# Designing a helical minibinder for a pigeon pea retropepsin domain

The target is a retropepsin domain-containing protein from pigeon pea, Cajanus cajan, and the sequence used here may be just one domain of it.

Target sequence: MVISVEIHNCIVRKTLVDQGSSADILYWNTFKQLGIPEAELIPYNEPLVGFSGERVQTKGYIKLSTRFCFDGTEARDIPVKYVVVHANTSYNILLGRPSLNRLGAIVSTSHLAMKFPSESGRIITVHADQKAARECYFASLRLPRLDT

The binder is a 66-residue miniprotein. Starting sequence: NPLSKEDLEWLKEFIITVTRNFYENVAKLIAKGSPDSIELIKEQRSIYRDNMRLSFKLLRNAAAAQ

Computed backbone of the complex, before any changes:
Amino acid sequence: MVISVEIHNCIVRKTLVDQGSSADILYWNTFKQLGIPEAELIPYNEPLVGFSGERVQTKGYIKLSTRFCFDGTEARDIPVKYVVVHANTSYNILLGRPSLNRLGAIVSTSHLAMKFPSESGRIITVHADQKAARECYFASLRLPRLDT
Amino acid sequence: NPLSKEDLEWLKEFIITVTRNFYENVAKLIAKGSPDSIELIKEQRSIYRDNMRLSFKLLRNAAAAQ
Repeated sequence: MVISVEIHNCIVRKTLVDQGSSADILYWNTFKQLGIPEAELIPYNEPLVGFSGERVQTKGYIKLSTRFCFDGTEARDIPVKYVVVHANTSYNILLGRPSLNRLGAIVSTSHLAMKFPSESGRIITVHADQKAARECYFASLRLPRLDT
Repeated sequence: NPLSKEDLEWLKEFIITVTRNFYENVAKLIAKGSPDSIELIKEQRSIYRDNMRLSFKLLRNAAAAQ
């Protein structure tokens, strides 16, 4: 399931929701595009587990406020501790269990949506971005540096 | 707006899920016993409290709509 989130008033597409991950990941190219100084990264010394097939080089971690919007009418902001990594991936962010637990999100893969409470006491539904999901899948099938 | 049958089922699942996550995460932190476990447990309590507060807001809004 792929969604969009907002960080520092920037819409970040290609955000993978992965309940199997024990960490929230911000990929290095996306970190640089956000314009955050590298000096704000804090050293991260724990191994990352739960990634399928990726080689992981950690750059550090950072806590960033992340906004989950519904049609621009209501949003929910949570603090997320991102491990910043350099890896070959089509995703910008991987949201794992820590952020999903803080949000209180219930994810439905059959309905391609996730639901969580708003600050005003309503149920927010965020639908999957199926176009972005297809783009990430096709990008993962292409290995431009590999001689095939 | 009043809670539909679907919304009530979602709220039950939400409460069960956030409660389970809290107890599982706290148990894991206790078993780990690292120097920062107390601060991490405090964070887990804050997450649980916030989510339960939001569940009460949902119930209050539903009660007011009746």

The site on the target runs from a helix bearing N101 and R102, through G104 and I106, to a pair of strands spanning K115 to I123, joined by a turn at E119 and S120. The binder lays two helices against it, the first mainly over I106 and P117, the second from R102 to the turn. All structures and binding effects described here are predicted by computation, and none has been measured. Each trial is made on, and compared with, the best design so far, called the working design.

Trial 1. The replacement is L to M at position 54, in the binder's second helix, where the leucine rests on the target's P117 and E119. Predicted affinity for the target is maintained. Methionine keeps those contacts and also reaches R76 and S118, without evident benefit. It seems an adequate nonpolar substitute, but the working design keeps its leucine.

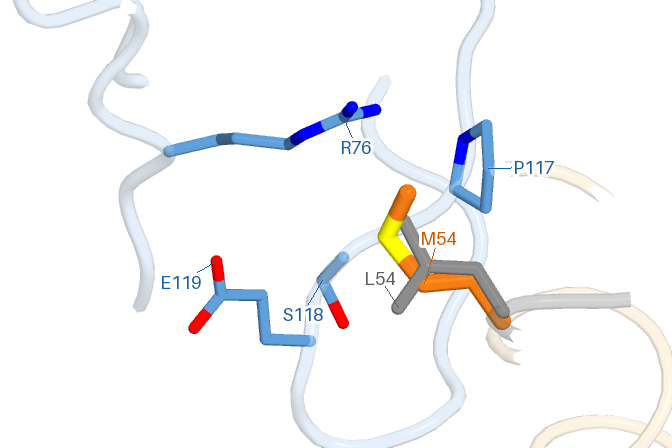
L to M at position 54, with the old side chain in gray, the new one in orange and the target's R76, P117, S118 and E119 in blue. Here and below, any dashes link polar atoms that lie close in one sampled model; only those that persist from model to model count as bonds in the text.

Trial 2. Two replacements go into the first helix: W to Q at position 10 and N to H at position 21. The tryptophan spreads across the target's I106, K115, F116, P117 and I123, while the asparagine hydrogen-bonds to its N101. Modelled binding is greatly reduced, and the pair is dropped. The variant has no reliable placement on the target. Losing a broad aromatic ring from a largely nonpolar patch is a plausible cause, though the histidine's share cannot be separated out.

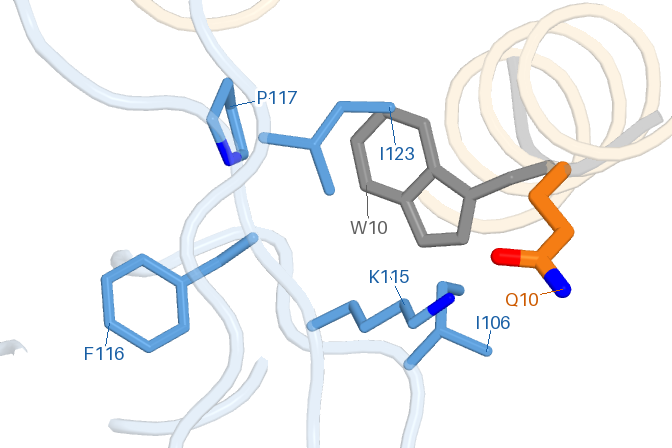
W to Q at position 10, with the variant laid onto the earlier design's pose beside the target's I106, K115, F116, P117 and I123.

Trial 3. In the second helix, E to F at position 43 comes with L to Q at position 58. The glutamate forms a salt bridge with the target's R102, and the leucine lies along G121, R122 and I123. Judged against the working design, the predicted effect is a large reduction in binding. No trustworthy complex emerges, and neither replacement is kept. One removes a charge pair and the other makes a nonpolar contact polar, so either or both could be responsible.

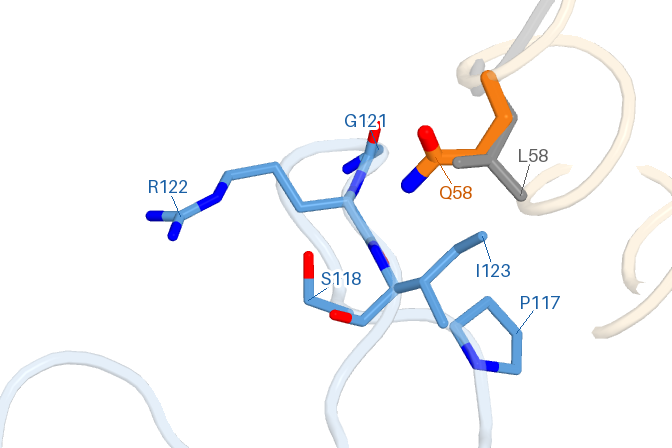
L to Q at position 58, with the variant laid onto the earlier design's pose near the target's P117, G121, R122 and I123.

Trial 4. Next is F to L at position 56, a second-helix residue with no consistent contact with the target. The replacement is computed to be neutral for binding. Leucine does not engage the target either, which probably explains the indifference, and the phenylalanine stays.

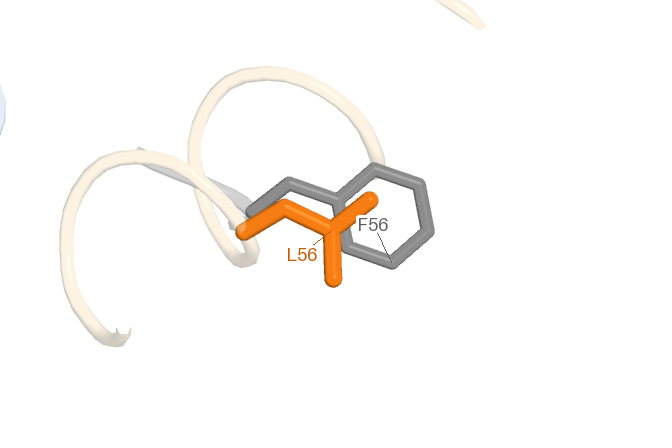
F to L at position 56, with no target residue close enough to be drawn.

Trial 5. The replacement is N to S at position 25, in the first helix, where the asparagine only grazes the target's N101. The variant is expected to bind about as well as the working design and is not adopted. Serine makes the same glancing approach, suggesting that little depends on which small polar residue occupies this edge.

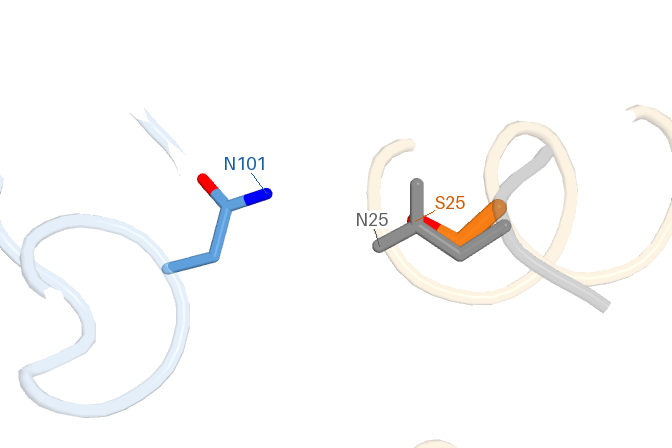
N to S at position 25, beside the target's N101.

Trial 6. Also in the first helix is T to Q at position 17, where the threonine leans on the target's I106. Predicted affinity holds steady. The longer glutamine exchanges that contact for a hydrogen bond to the backbone of A105. The trade appears to be even, and the working design retains threonine.

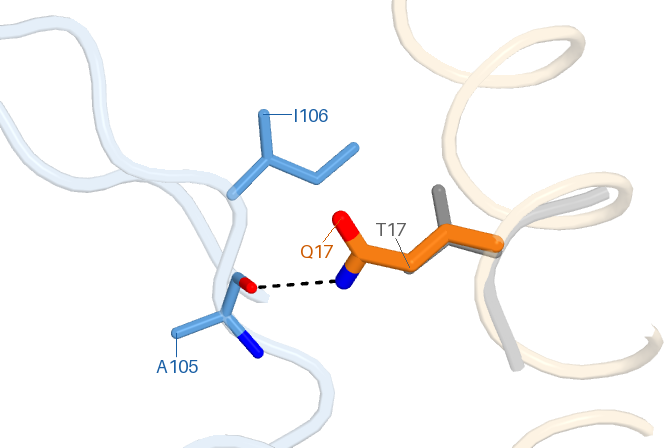
T to Q at position 17, with the target's A105 and I106.

Trial 7. This trial combines E to L at position 13 with L to I at position 29, both in the first helix. The glutamate sits against the target's I106, while the leucine has no lasting contact with the target. Modelled binding improves, and both replacements enter the working design. The binder's L13 still meets I106, and I29 remains out of contact. A nonpolar partner should suit an isoleucine better than a carboxylate does, but an indirect contribution from I29 cannot be excluded.

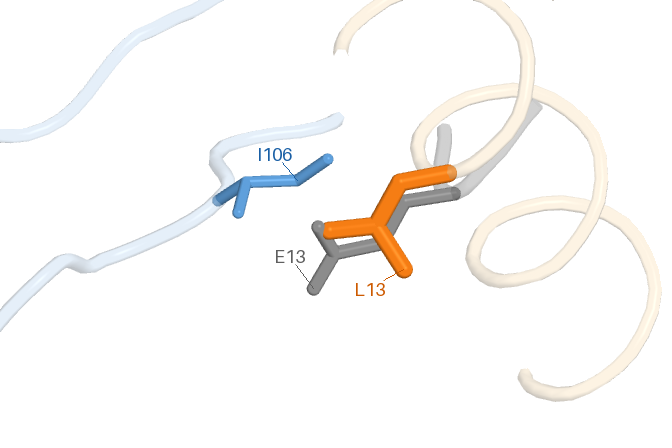
E to L at position 13, next to the target's I106.

Trial 8. The replacements are F to I at position 14 and L to M at position 58, one in each helix. The phenylalanine covers the target's G104 and P117, and the leucine runs along G121, R122 and I123. The computed effect on binding is a reduction, so the pair is set aside. I14 holds P117 but loses G104, M58 adds P117 to the leucine's contacts, and the binder's K57 gains a contact with S120. Meanwhile its W10 comes away from F116, P117 and I123. The pair may disturb how the tryptophan seats, although neither replacement can be blamed individually.

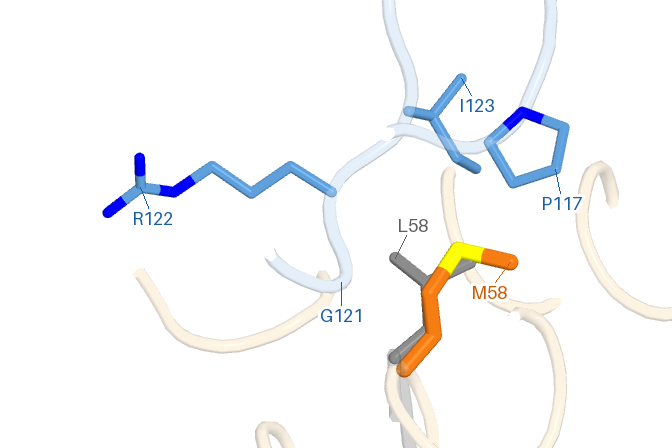
L to M at position 58, with the target's P117, G121, R122 and I123.

Trial 9. The replacement is N to S at position 51, in the second helix. In the working design this asparagine hydrogen-bonds to the target's R76 and to the backbone of R102. The prediction is strongly unfavorable for binding, and serine is not kept. The binder no longer settles into a dependable pose. Serine may be too short either to reach those partners or to fill the space between the proteins.

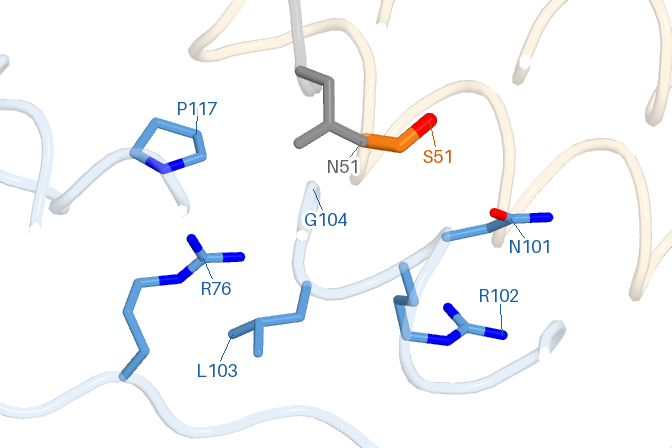
N to S at position 51, among the target's R76, N101, R102, G104 and P117.

Trial 10. Here it is K to E at position 57, in the second helix, where the lysine hydrogen-bonds to the backbone of the target's E119. The variant is expected to bind less tightly than the working design and is discarded. Glutamate loses the hydrogen bond and merely brushes G121. It also brings a negative charge near E119, so repulsion is a likely reason.

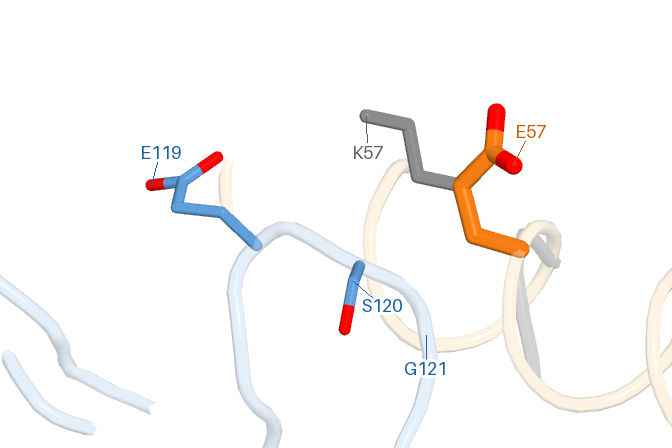
K to E at position 57, by the target's E119, S120 and G121.

Trial 11. The replacement is N to L at position 51, the residue that hydrogen-bonds to the target's R76 and R102 backbone. Predicted affinity rises, and L51 joins the working design. Leucine gives up both hydrogen bonds and settles against G104. A glycine has no side chain, which leaves room for a neighbor to lie close to the backbone. Since leucine resembles asparagine in shape and serine is smaller than either, filling that room probably matters more than hydrogen bonding.

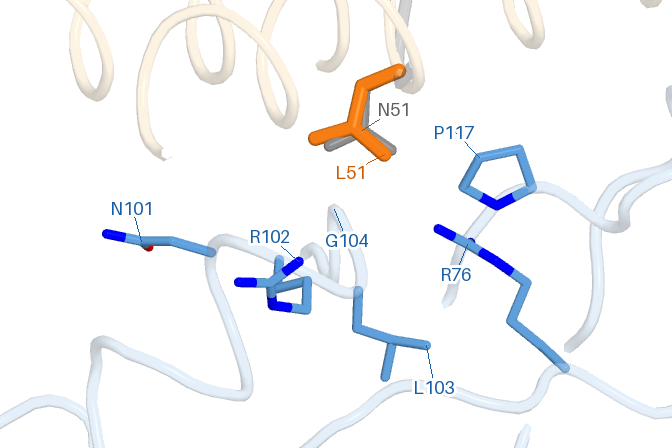
N to L at position 51, among the target's R76, N101, R102, G104 and P117.

Trial 12. Next is L to S at position 58, where the leucine now contacts the target's G121 and I123. Modelled binding falls sharply, and the leucine stays. Serine hydrogen-bonds to the G121 backbone, but the binder's N61 loses its own bond to that backbone, while K57 picks up a contact with S120. The new hydrogen bond appears to be poor compensation for the lost nonpolar bulk.

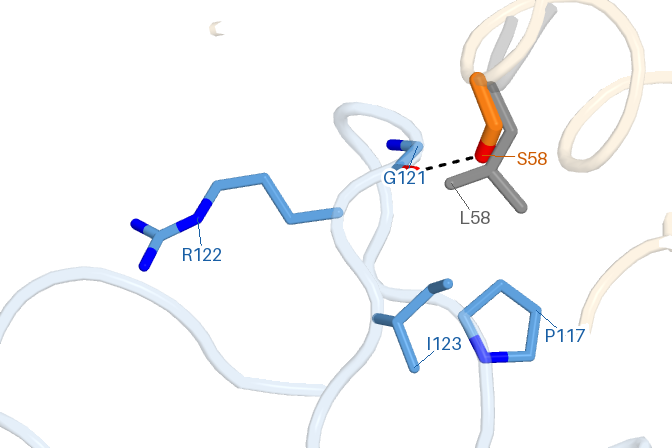
L to S at position 58, with the target's P117, G121, R122 and I123.

Trial 13. This trial pairs L to R at position 13 with L to M at position 51. These leucines rest on the target's I106 and G104, respectively. Against the working design, the computed effect is weaker binding, and neither is carried forward. R13 still contacts I106, whereas M51 only skims R76 and the stretch from N101 to G104. A charge beside the isoleucine, a looser fit over the glycine, or both could account for the decline.

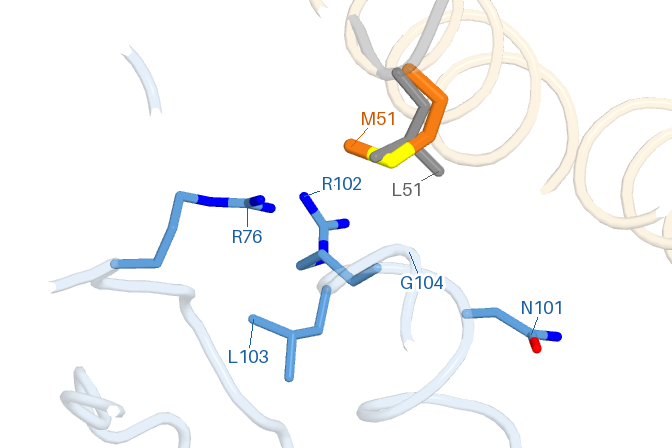
L to M at position 51, with the target's R76, N101, R102, L103 and G104.

Trial 14. The replacement is L to N at position 54, where the leucine lies over the target's P117, S118 and E119. It is predicted to be highly unfavorable for binding and is rejected. No convincing docked arrangement is found. Asparagine is close to leucine in size but polar, and methionine was tolerated here, so this position seems to need a nonpolar surface against the proline.

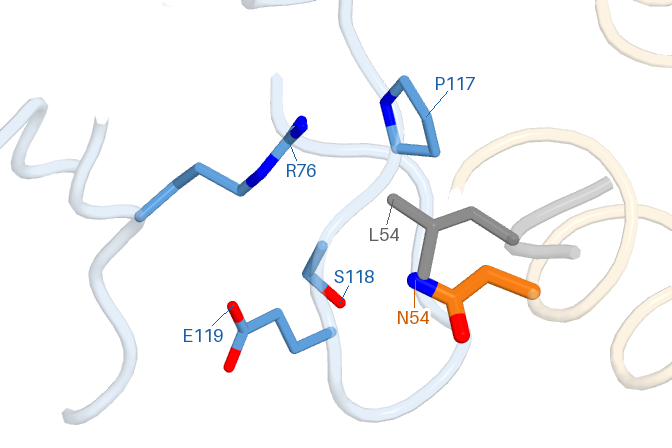
L to N at position 54, with the target's R76, P117, S118 and E119.

Trial 15. The replacement is K to Y at position 57, whose lysine hydrogen-bonds to the target's E119 backbone. The variant is expected to bind about as tightly as the working design, which stays as it is. Tyrosine makes only faint contact with E119 and G121, and the binder's E43 stops packing against R102. The lysine's hydrogen bond thus looks dispensable, which supports charge repulsion as the trouble with glutamate.

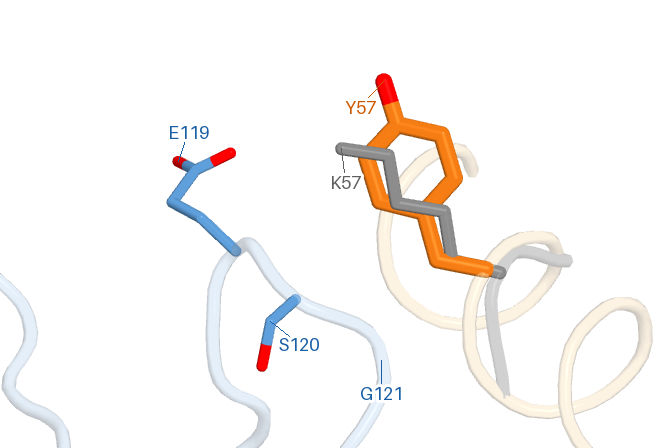
K to Y at position 57, by the target's E119, S120 and G121.

Trial 16. The same lysine, bonded to the target's E119 backbone, is replaced again, with K to R at position 57. Predicted affinity is essentially unchanged, and lysine is retained. Arginine preserves the backbone hydrogen bond and adds a salt bridge with E119. A charge pair at a turn may be too exposed to water to contribute much.

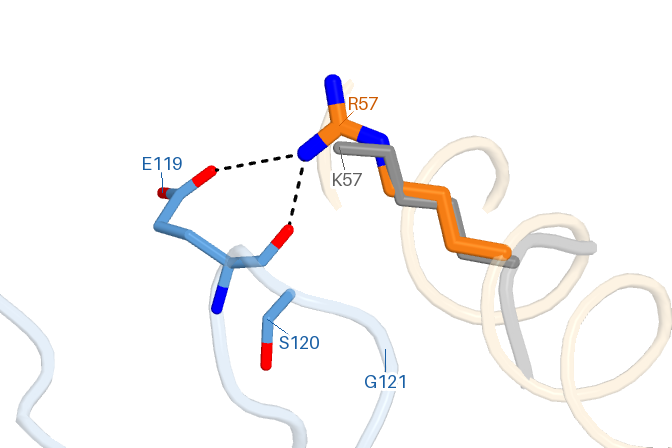
K to R at position 57, by the target's E119, S120 and G121.

Trial 17. The replacement is L to Y at position 51, where the leucine sits on the target's G104. Modelled binding is much poorer, and the working design keeps L51. The variant cannot be placed on the target with any certainty. The ring is probably too large for a space that accommodates asparagine or leucine, so this position appears to have an upper size limit as well as a lower one.

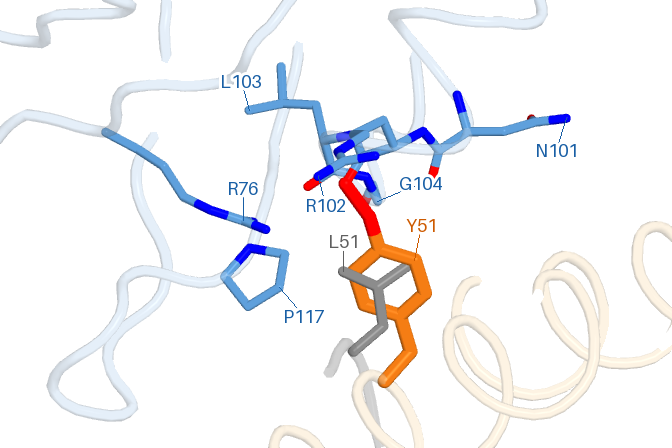
L to Y at position 51, among the target's R76, N101, R102, G104 and P117.

Trial 18. The replacement is L to I at position 58, where the leucine contacts the target's G121 and I123. The computed effect on binding is an improvement, and I58 enters the working design. Isoleucine keeps the contact with G121 but not with I123, so the contacts alone do not explain the gain. Branching closer to the backbone may simply suit this spot while preserving nonpolar bulk.

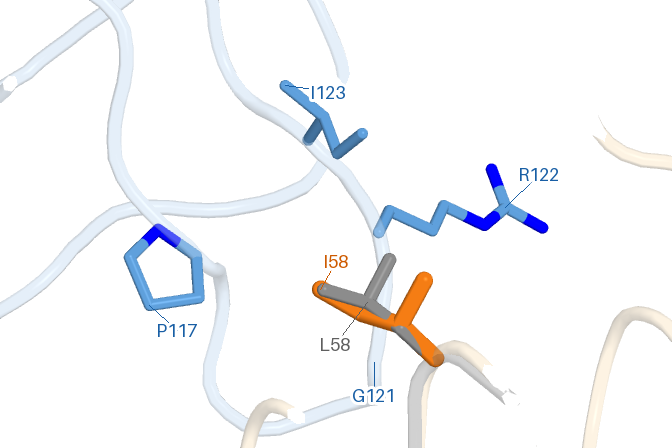
L to I at position 58, with the target's P117, G121, R122 and I123.

The best design overall is the one from trial 18. It carries E to L at position 13, L to I at position 29, N to L at position 51 and L to I at position 58. It is predicted to bind far better than the starting design, and its interface is modelled with confidence.

Final sequence: NPLSKEDLEWLKLFIITVTRNFYENVAKIIAKGSPDSIELIKEQRSIYRDLMRLSFKILRNAAAAQ

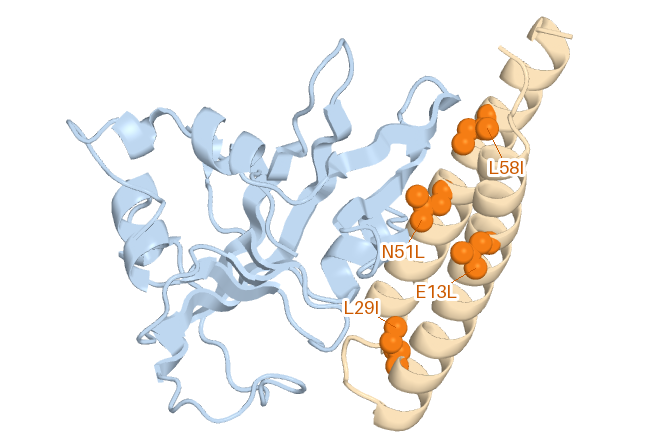
The whole final complex, with the target in pale blue, the binder in pale orange and the side chains that differ from the start as orange spheres.

For this target, the predictions favor well-fitted nonpolar side chains over G104, I106, P117 and G121. The clearest evidence comes from the binder's second helix. Position 51 does best with leucine against G104, and poorly with small serine or bulky tyrosine. Position 54 takes leucine or methionine over P117, but not asparagine. Position 58 prefers isoleucine against G121, accepts leucine and fares badly with serine. In the first helix, the models favor keeping the aromatic W10 and F14 around P117, and leucine at position 13, although these positions were only varied in pairs.

Polar contacts surround this center: the binder's N21 with the target's N101, E43 with R102, K32 with E46, and N61 with the backbone of S120 and G121. None was tested in isolation, nor was the like-charge approach of the binder's K28 to the target's R97. Position 57 tolerates lysine, arginine or tyrosine, and the tested replacements at positions 17, 25 and 56 make little difference. The predictions argue against an acidic side chain near E119, and against giving up nonpolar fit at the center for an extra hydrogen bond.